# Shaping a minibinder for a DUF4287 protein

The starting design is a 78-residue, three-helix minibinder that lays its first helix across a DUF4287 domain-containing protein from a Gemmatimonadales bacterium. All structures and binding effects here come from computation, not laboratory measurement.

Target: MTKKGSATVKSDDYAILAGRSDAVLEARTGRTWTQWVDLLDSAGASAWPHPAIARHIIDTYGLSGWWAQGVTVGYERIKGLRAVGQRRDGRFEVTKSRMFAVPLERLYEAFHDAHVRRRWLTGVEPEIRASTPDRSMRMGWPDGTSVAIGFTRRGESKSQAAIQHERLPDGATAVRMKEFWSERLDALTKVLAPATGKTAPAGPS

Starting design: MDLDEFFLFLSDFFYDLMDIQDSDMTEDELKEFEEKEEEAEKVIEGVISGGGDDAEEEFRAIMRAFKRLYRRIRRRRR

Predicted complex (target, then binder):
Amino acid sequence: MTKKGSATVKSDDYAILAGRSDAVLEARTGRTWTQWVDLLDSAGASAWPHPAIARHIIDTYGLSGWWAQGVTVGYERIKGLRAVGQRRDGRFEVTKSRMFAVPLERLYEAFHDAHVRRRWLTGVEPEIRASTPDRSMRMGWPDGTSVAIGFTRRGESKSQAAIQHERLPDGATAVRMKEFWSERLDALTKVLAPATGKTAPAGPS
Amino acid sequence: MDLDEFFLFLSDFFYDLMDIQDSDMTEDELKEFEEKEEEAEKVIEGVISGGGDDAEEEFRAIMRAFKRLYRRIRRRRR
């Protein structure tokens, strides 16, 4: 057991929160996450807008613009300055994907055909803004947000839908929409299931 | 686009793709990643030195290349 209390867990959490290992970061920037956090906190960087943090790192420590951005984003994630899923304009997005045991064409039609779609995508009337058969679709949502959907063949009777719901107004809405999509894709699985049926081999014989 | 706007634009990319690890890549994929990183660094340095009227468009092309590489890595890991 390596714990000494909550403070000891902090540096392991840093790399996870930032999305880069200390090994990679140190090799490329000369410092670990703990070292960067200490330096930036000492400078008061948690109160600065993103570009000011990036410029400070370039000017003071001489990193390339690429690694200054990487350190800035990792720092912001560690300090909780930008919520998970939040975009630079303050809006949110969520993603959800699901595998289905049907041919790609059938999965695409379940999104495209309004009669099939209404069976599983209940509680909303989206507008199809654009589509490329068996590849992609864009929908306008009644609340003014938008949804991008990618379709991928995974086998002759296996396919994947990848949902990206964009421009959500806040984190609470993002949580609700992730749950909504999870539930709706569960319903789609049932709609796409074989209608009845298995004629069991153990019939009346 | 000014430098501050460009750094804000880059932040979305970094938030989306920061979990690609060297250990997730084959030698060929790592080489491809390093080539794309070098291209991205040149675009960024051009903006920093005061050039790059179309830097956002150039970087979006690089972002798409990174996203394709990422999807290949994730597909292989399944």
């Amino acid at each position: 057991m390596t714990k000494k209390g909550s403070a000891t867990v902090k540096s392991d959490d840093y790399a996870i929160l930032a999305g880069r290992s200390d090994a990679v970061l140190e090799a490329r920037t000369g410092r670990t996450w703990t070292q960067w956090v200490d330096l930036l906190d000492s400078a008061g960087a948690s109160a600065w807008p993103h570009p000011a943090i990036a410029r400070h790192i370039i000017d003071t420590y001489g990193l390339s613009g690429w690694w200054a951005q990487g350190v800035t984003v990792g720092y912001e994630r560690i300090k909780g300055l930008r919520a998970v899923g939040q975009r630079r304009d303050g809006r949110f997005e969520v993603t959800k994907s699901r595998m289905f045991a049907v041919p790609l064409e059938r999965l695409y039609e379940a999104f495209h055909d309004a009669h099939v779609r209404r069976r599983w995508l209940t509680g909303v009337e989206p507008e199809i803004r654009a589509s490329t058969p068996d590849r992609s679709m864009r929908m306008g949502w009644p609340d003014g947000t938008s949804v991008a959907i990618g379709f991928t063949r995974r086998g002759e009777s296996k396919s994947q839908a990848a949902i990206q719901h964009e421009r959500l107004p806040d984190g609470a809405t993002a949580v609700r929409m992730k749950e909504f999509w999870s539930e709706r894709l569960d319903a789609l699985t049932k709609v796409l299931a074989p209608a009845t049926g298995k004629t069991a081999p153990a019939g009346p014989s | 686009m000014d430098l501050d706007e460009f750094f804000l634009f880059l932040s979305d990319f970094f938030y989306d793709l920061m979990d690609i690890q060297d250990s997730d890549m084959t030698e060929d994929e790592l080489k491809e990643f390093e080539e794309k990183e070098e291209e991205a660094e040149k675009v960024i340095e051009g903006v920093i030195s005061g050039g790059g009227d179309d830097a956002e468009e150039e970087f979006r092309a690089i972002m798409r290349a990174f996203k394709r590489l990422y999807r290949r890595i994730r597909r292989r890991r399944r």

The binder's first helix runs from the target's Pro51 and Arg55, past Gln69 and Val73, toward a loop bearing Arg82. Its second and third helices meet target Trp66. Substitutions always refer to the binder, and each mutant is made from, and compared with, the best design so far, called the working design.

## 1. F14V

Phe14, in the first helix, rests against target Trp66, Gln69, Gly70 and Val73. Does F14V help or hurt binding?

Prediction: It hurts. Valine keeps the other partners but no longer reaches Gly70, so it probably covers this patch less fully than the ring does.

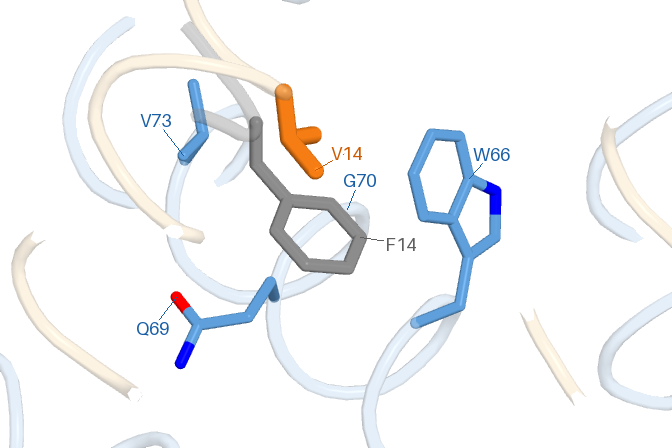
F14V beside target Trp66, Gln69, Gly70 and Val73, with the old side chain gray, the new one orange and target residues blue. Throughout, dashed lines are the polar contacts of just the one model drawn; the text goes by what most predictions agree on, which may be fewer bonds.

## 2. M18Q

Met18, late in the first helix, lies against target Arg20 and Gly70. Would M18Q tighten or loosen the grip?

Prediction: Tighten it. Gln18 stays against Arg20 and hydrogen-bonds to the target's Ala18 backbone, while its own backbone bonds to Arg77. An amide plausibly suits this polar spot better than methionine. M18Q enters the working design.

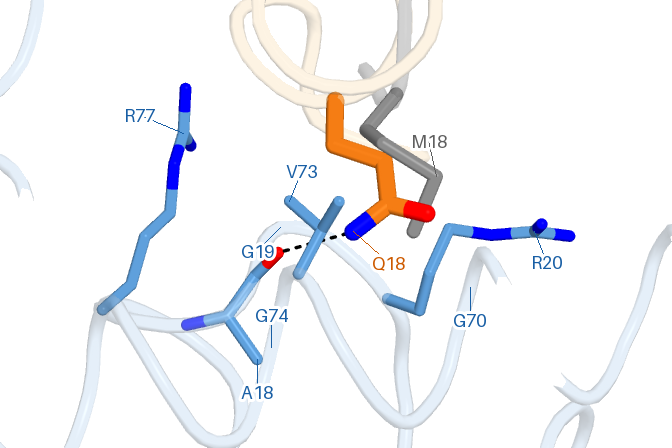
M18Q with target Ala18, Arg20, Gly70 and Arg77.

## 3. Y15Q+A40G

Tyr15 touches target Val73, Arg77 and Arg82 and hydrogen-bonds to Glu76. Ala40, in the second helix, touches target Trp66. Does Y15Q+A40G show enhanced affinity over the working design?

Prediction: Yes, enhanced. Gln15 remains against Arg82 and hydrogen-bonds to Arg77 and the backbones of Ala83 and Gln86, while Gly40 only grazes Trp66. The new bonds could explain the gain, but neither substitution is tested alone. Both are kept.

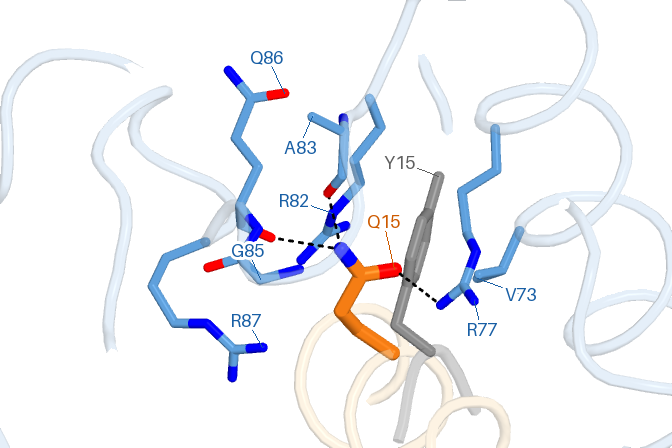
Y15Q with target Val73, Arg77, Arg82, Ala83 and Gln86.

## 4. S11G

Ser11, midway along the first helix, touches target His50 and hydrogen-bonds to Arg82. Would S11G make a stronger or weaker binder?

Prediction: Neither; it is comparable to before. Gly11 bonds to Gln69 and Arg82 through its backbone, perhaps making up for the missing hydroxyl. The working design keeps serine.

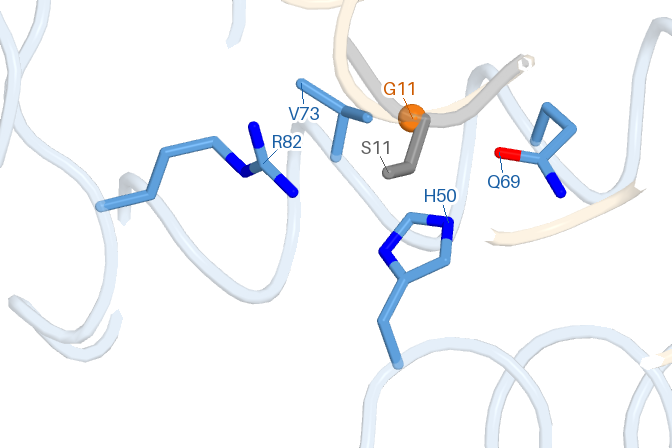
S11G with target His50, Gln69 and Arg82.

## 5. S11M+L17F

Ser11 again starts beside target His50 and Arg82, while Leu17, further along the helix, leans on Trp66. Is S11M+L17F positive, negative or null for affinity?

Prediction: Strongly negative, most likely. Met11 touches His50, Arg82, Arg87 and Arg88 but lacks serine's hydrogen bond. Phe17 still meets Trp66, although binder Phe59 no longer does. Added bulk at either position may be responsible.

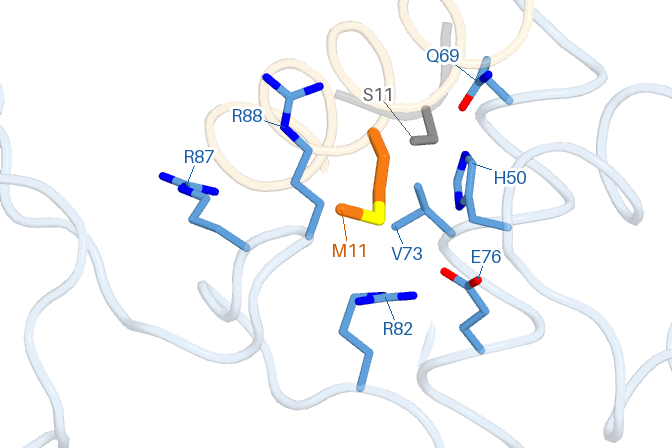
S11M with target His50, Arg82, Arg87 and Arg88.

## 6. F7Y

Phe7, early in the first helix, nestles against target Pro51, Ala54 and Ile58. How would binding shift with F7Y?

Prediction: It would likely weaken. Tyr7 touches Pro51 and Arg55 but leaves Ala54 and Ile58. The added hydroxyl seems a poor match for this nonpolar patch.

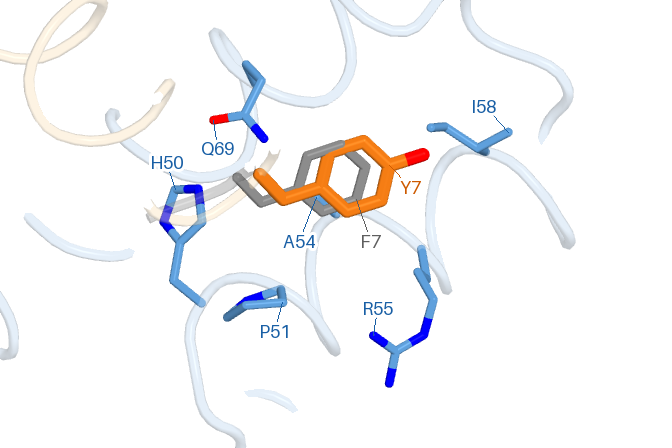
F7Y with target Pro51, Ala54, Arg55 and Ile58.

## 7. L3R+Q18N

Leu3, near the binder's amino terminus, touches target Arg55. Gln18 now bonds to Ala18, Gly70 and Arg77 and lies against Gly19, Arg20 and Gly70. Does L3R+Q18N help or hurt binding?

Prediction: It hurts. Arg3 puts a positive charge near Arg55. The shorter Asn18 keeps the bonds to Ala18 and Gly70 but loses the Arg77 bond and some packing. Repulsion, reduced reach or both could be the cause.

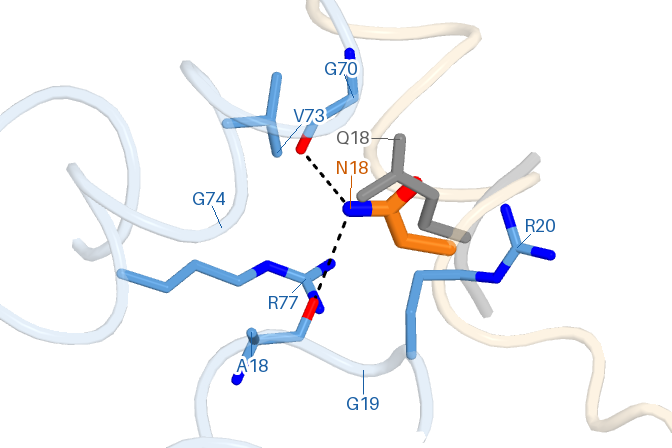
Q18N with target Ala18, Gly19, Arg20, Gly70 and Arg77.

## 8. S11G+I44L

Ser11 contacts target His50 and Arg82, and Ile44, in the second helix, sits against Gly65 and Trp66. Would S11G+I44L tighten or loosen the grip?

Prediction: Tighten it. Gly11 again makes backbone bonds to Gln69 and Arg82, Leu44 keeps isoleucine's partners, and binder Glu41 gains contact with target Trp67. Since S11G alone changes little, the gain presumably comes from leucine's different shape or from the pairing. Both are carried forward.

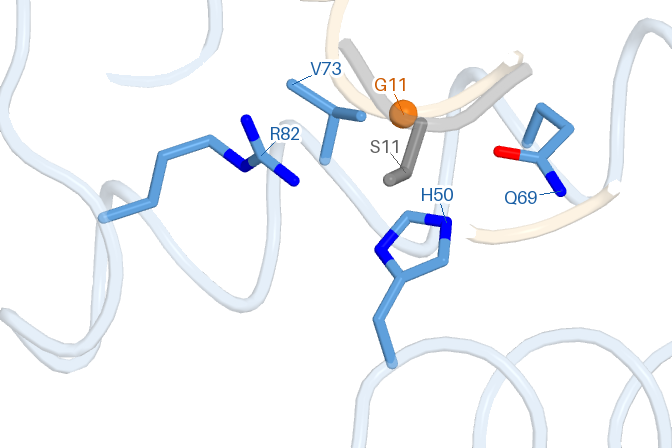
S11G with target His50, Gln69 and Arg82.

## 9. F14H+Q21N

Phe14 covers target Trp66, Gln69, Gly70 and Val73, while Gln21, in the loop after the first helix, just brushes Ile16 and Gly19. Does F14H+Q21N enhance affinity?

Prediction: No, affinity is diminished. His14 bonds to the Trp66 backbone but loses Gly70 and Val73, and Asn21 makes no lasting contact. Lost packing is a plausible cause, though this mutant cannot separate the substitutions.

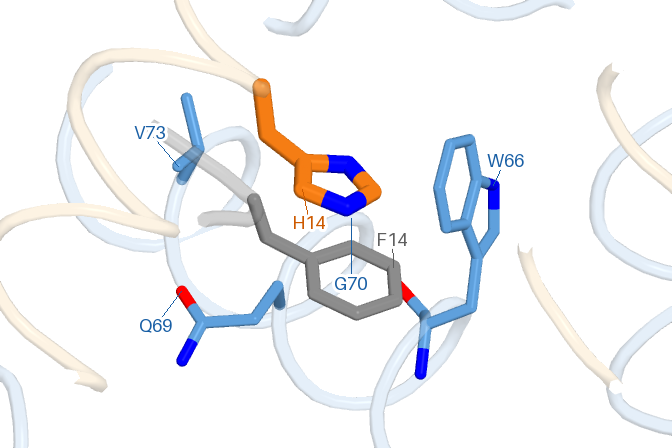
F14H with target Trp66, Gln69, Gly70 and Val73.

## 10. F14H

Here only Phe14 changes, on its patch from target Trp66 to Val73. Would you call the F14H mutant a stronger or weaker binder?

Prediction: Weaker. Histidine touches only Trp66 and Gln69, and lowers predicted binding without Q21N. As with valine, a smaller side chain appears to leave the patch partly uncovered.

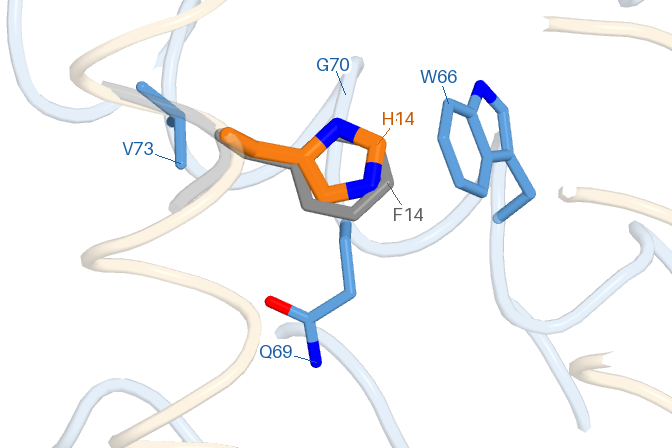
F14H with target Trp66, Gln69, Gly70 and Val73.

## 11. L10M

Leu10, in the first helix, presses against target Gln69. Rate L10M as positive, negative or null for affinity.

Prediction: Strongly negative, most likely. Met10 still touches Gln69, and binder Glu41 slips off target Trp67. These contacts do not explain so large a drop; leucine's branched shape may matter.

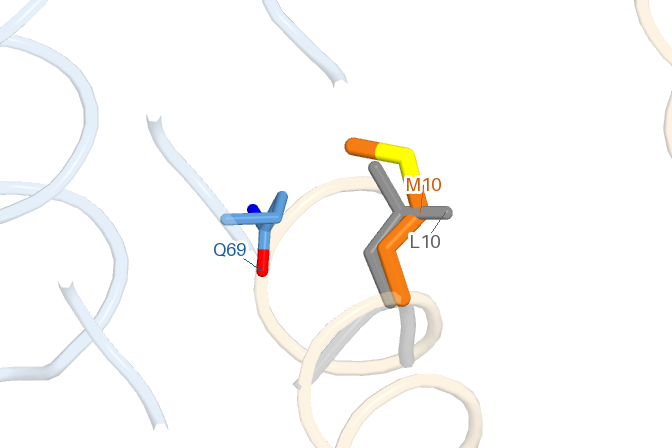
L10M with target Gln69.

## 12. F14H+R78Q

Phe14 sits on target Trp66, Gln69, Gly70 and Val73, whereas Arg78, the binder's last residue, has no stable partner on the target. How would binding respond to F14H+R78Q?

Prediction: It would likely weaken. His14 again gives up Gly70 and Val73, and Gln78 finds no partner either. The outcome resembles F14H alone.

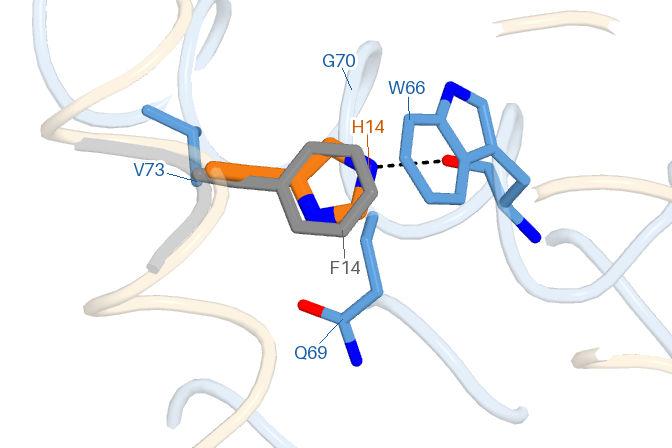
F14H with target Trp66, Gln69, Gly70 and Val73.

## 13. F7Y+F14H

Phe7 touches target Pro51, Ala54 and Ile58, with a backbone bond to His50, and Phe14 spans the patch from Trp66 to Val73. Does F7Y+F14H help or hurt binding?

Prediction: It hurts, as each substitution does separately. Tyr7 trades Ile58 for Arg55, and His14 loses Gly70 and Val73. Histidine's bond to the Trp66 backbone apparently cannot repay the lost packing.

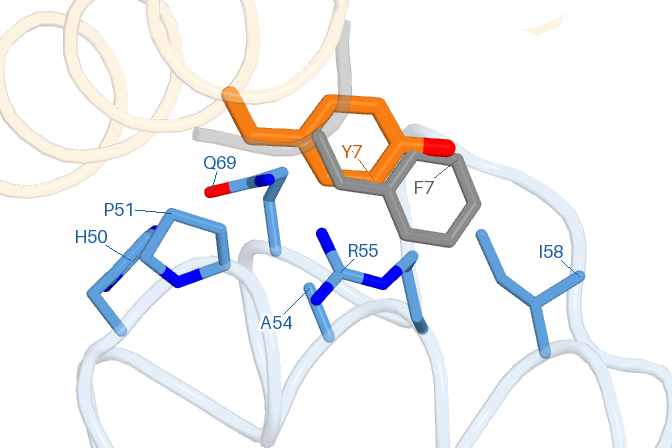
F7Y with target His50, Pro51, Ala54, Arg55 and Ile58.

## 14. F7I+L10Y

Phe7 lies on target Pro51, Ala54 and Ile58, and Leu10, one turn along, meets Gln69. Would F7I+L10Y tighten or loosen the grip?

Prediction: Loosen it greatly. Ile7 loses Ile58 and the His50 bond, although its backbone bonds to Gln69, which Tyr10 hardly reaches. The binder shifts, and its Asp4 and Leu8 leave target Pro51. Either substitution could be unseating the helix.

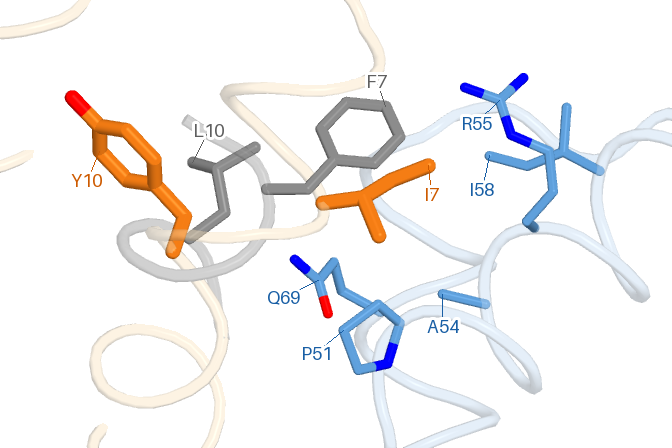
F7I+L10Y with target Pro51, Ala54, Ile58 and Gln69.

## 15. L10M+F14H

Leu10 and Phe14 both touch target Gln69, and Phe14 also covers Trp66, Gly70 and Val73. Does L10M+F14H show enhanced affinity?

Prediction: No, it is greatly diminished. Met10 keeps Gln69, while His14 bonds to the Trp66 backbone and loses Gly70 and Val73. L10M alone causes a large drop, so it probably accounts for much of this one.

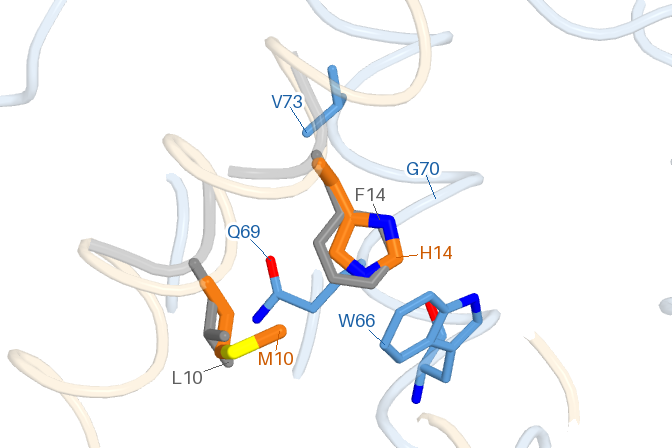
L10M+F14H with target Trp66, Gln69, Gly70 and Val73.

## The final design

The best design is mutant 8, which carries S11G+Y15Q+M18Q+A40G+I44L. It is predicted to bind far better than the start, with a confidently modelled interface.

Final design: MDLDEFFLFLGDFFQDLQDIQDSDMTEDELKEFEEKEEEGEKVLEGVISGGGDDAEEEFRAIMRAFKRLYRRIRRRRR

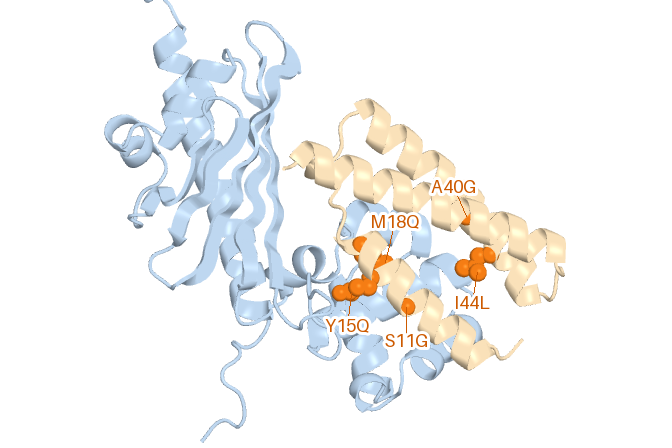
The final complex, with the target pale blue, the binder pale orange and side chains that differ from the start as orange spheres.

## What this target wants

The predictions favor a nonpolar core on the binder's first helix: Phe7 against target Pro51, Ala54 and Ile58, Leu10 against Gln69, and Phe14 across Trp66, Gln69, Gly70 and Val73. Binder Phe13, Leu17, Leu44, Phe59 and Phe66 also gather around target Trp66.

Beside this core, they favor glutamine at binder position 18 and, with less direct evidence, at 15, both bonding to the target's backbone. Glycine or serine suits position 11. In the final model, binder Asp4, Asp12, Asp19, Glu37 and Glu38 pair with target arginines, though none is tested by substitution.

The predictions argue against tyrosine at binder position 7, methionine at 10, and valine or histidine at 14. Isoleucine at 7, tyrosine at 10, added bulk at 11 or 17, arginine at 3 and asparagine at 18 also merit caution, although each appears only in a double mutant.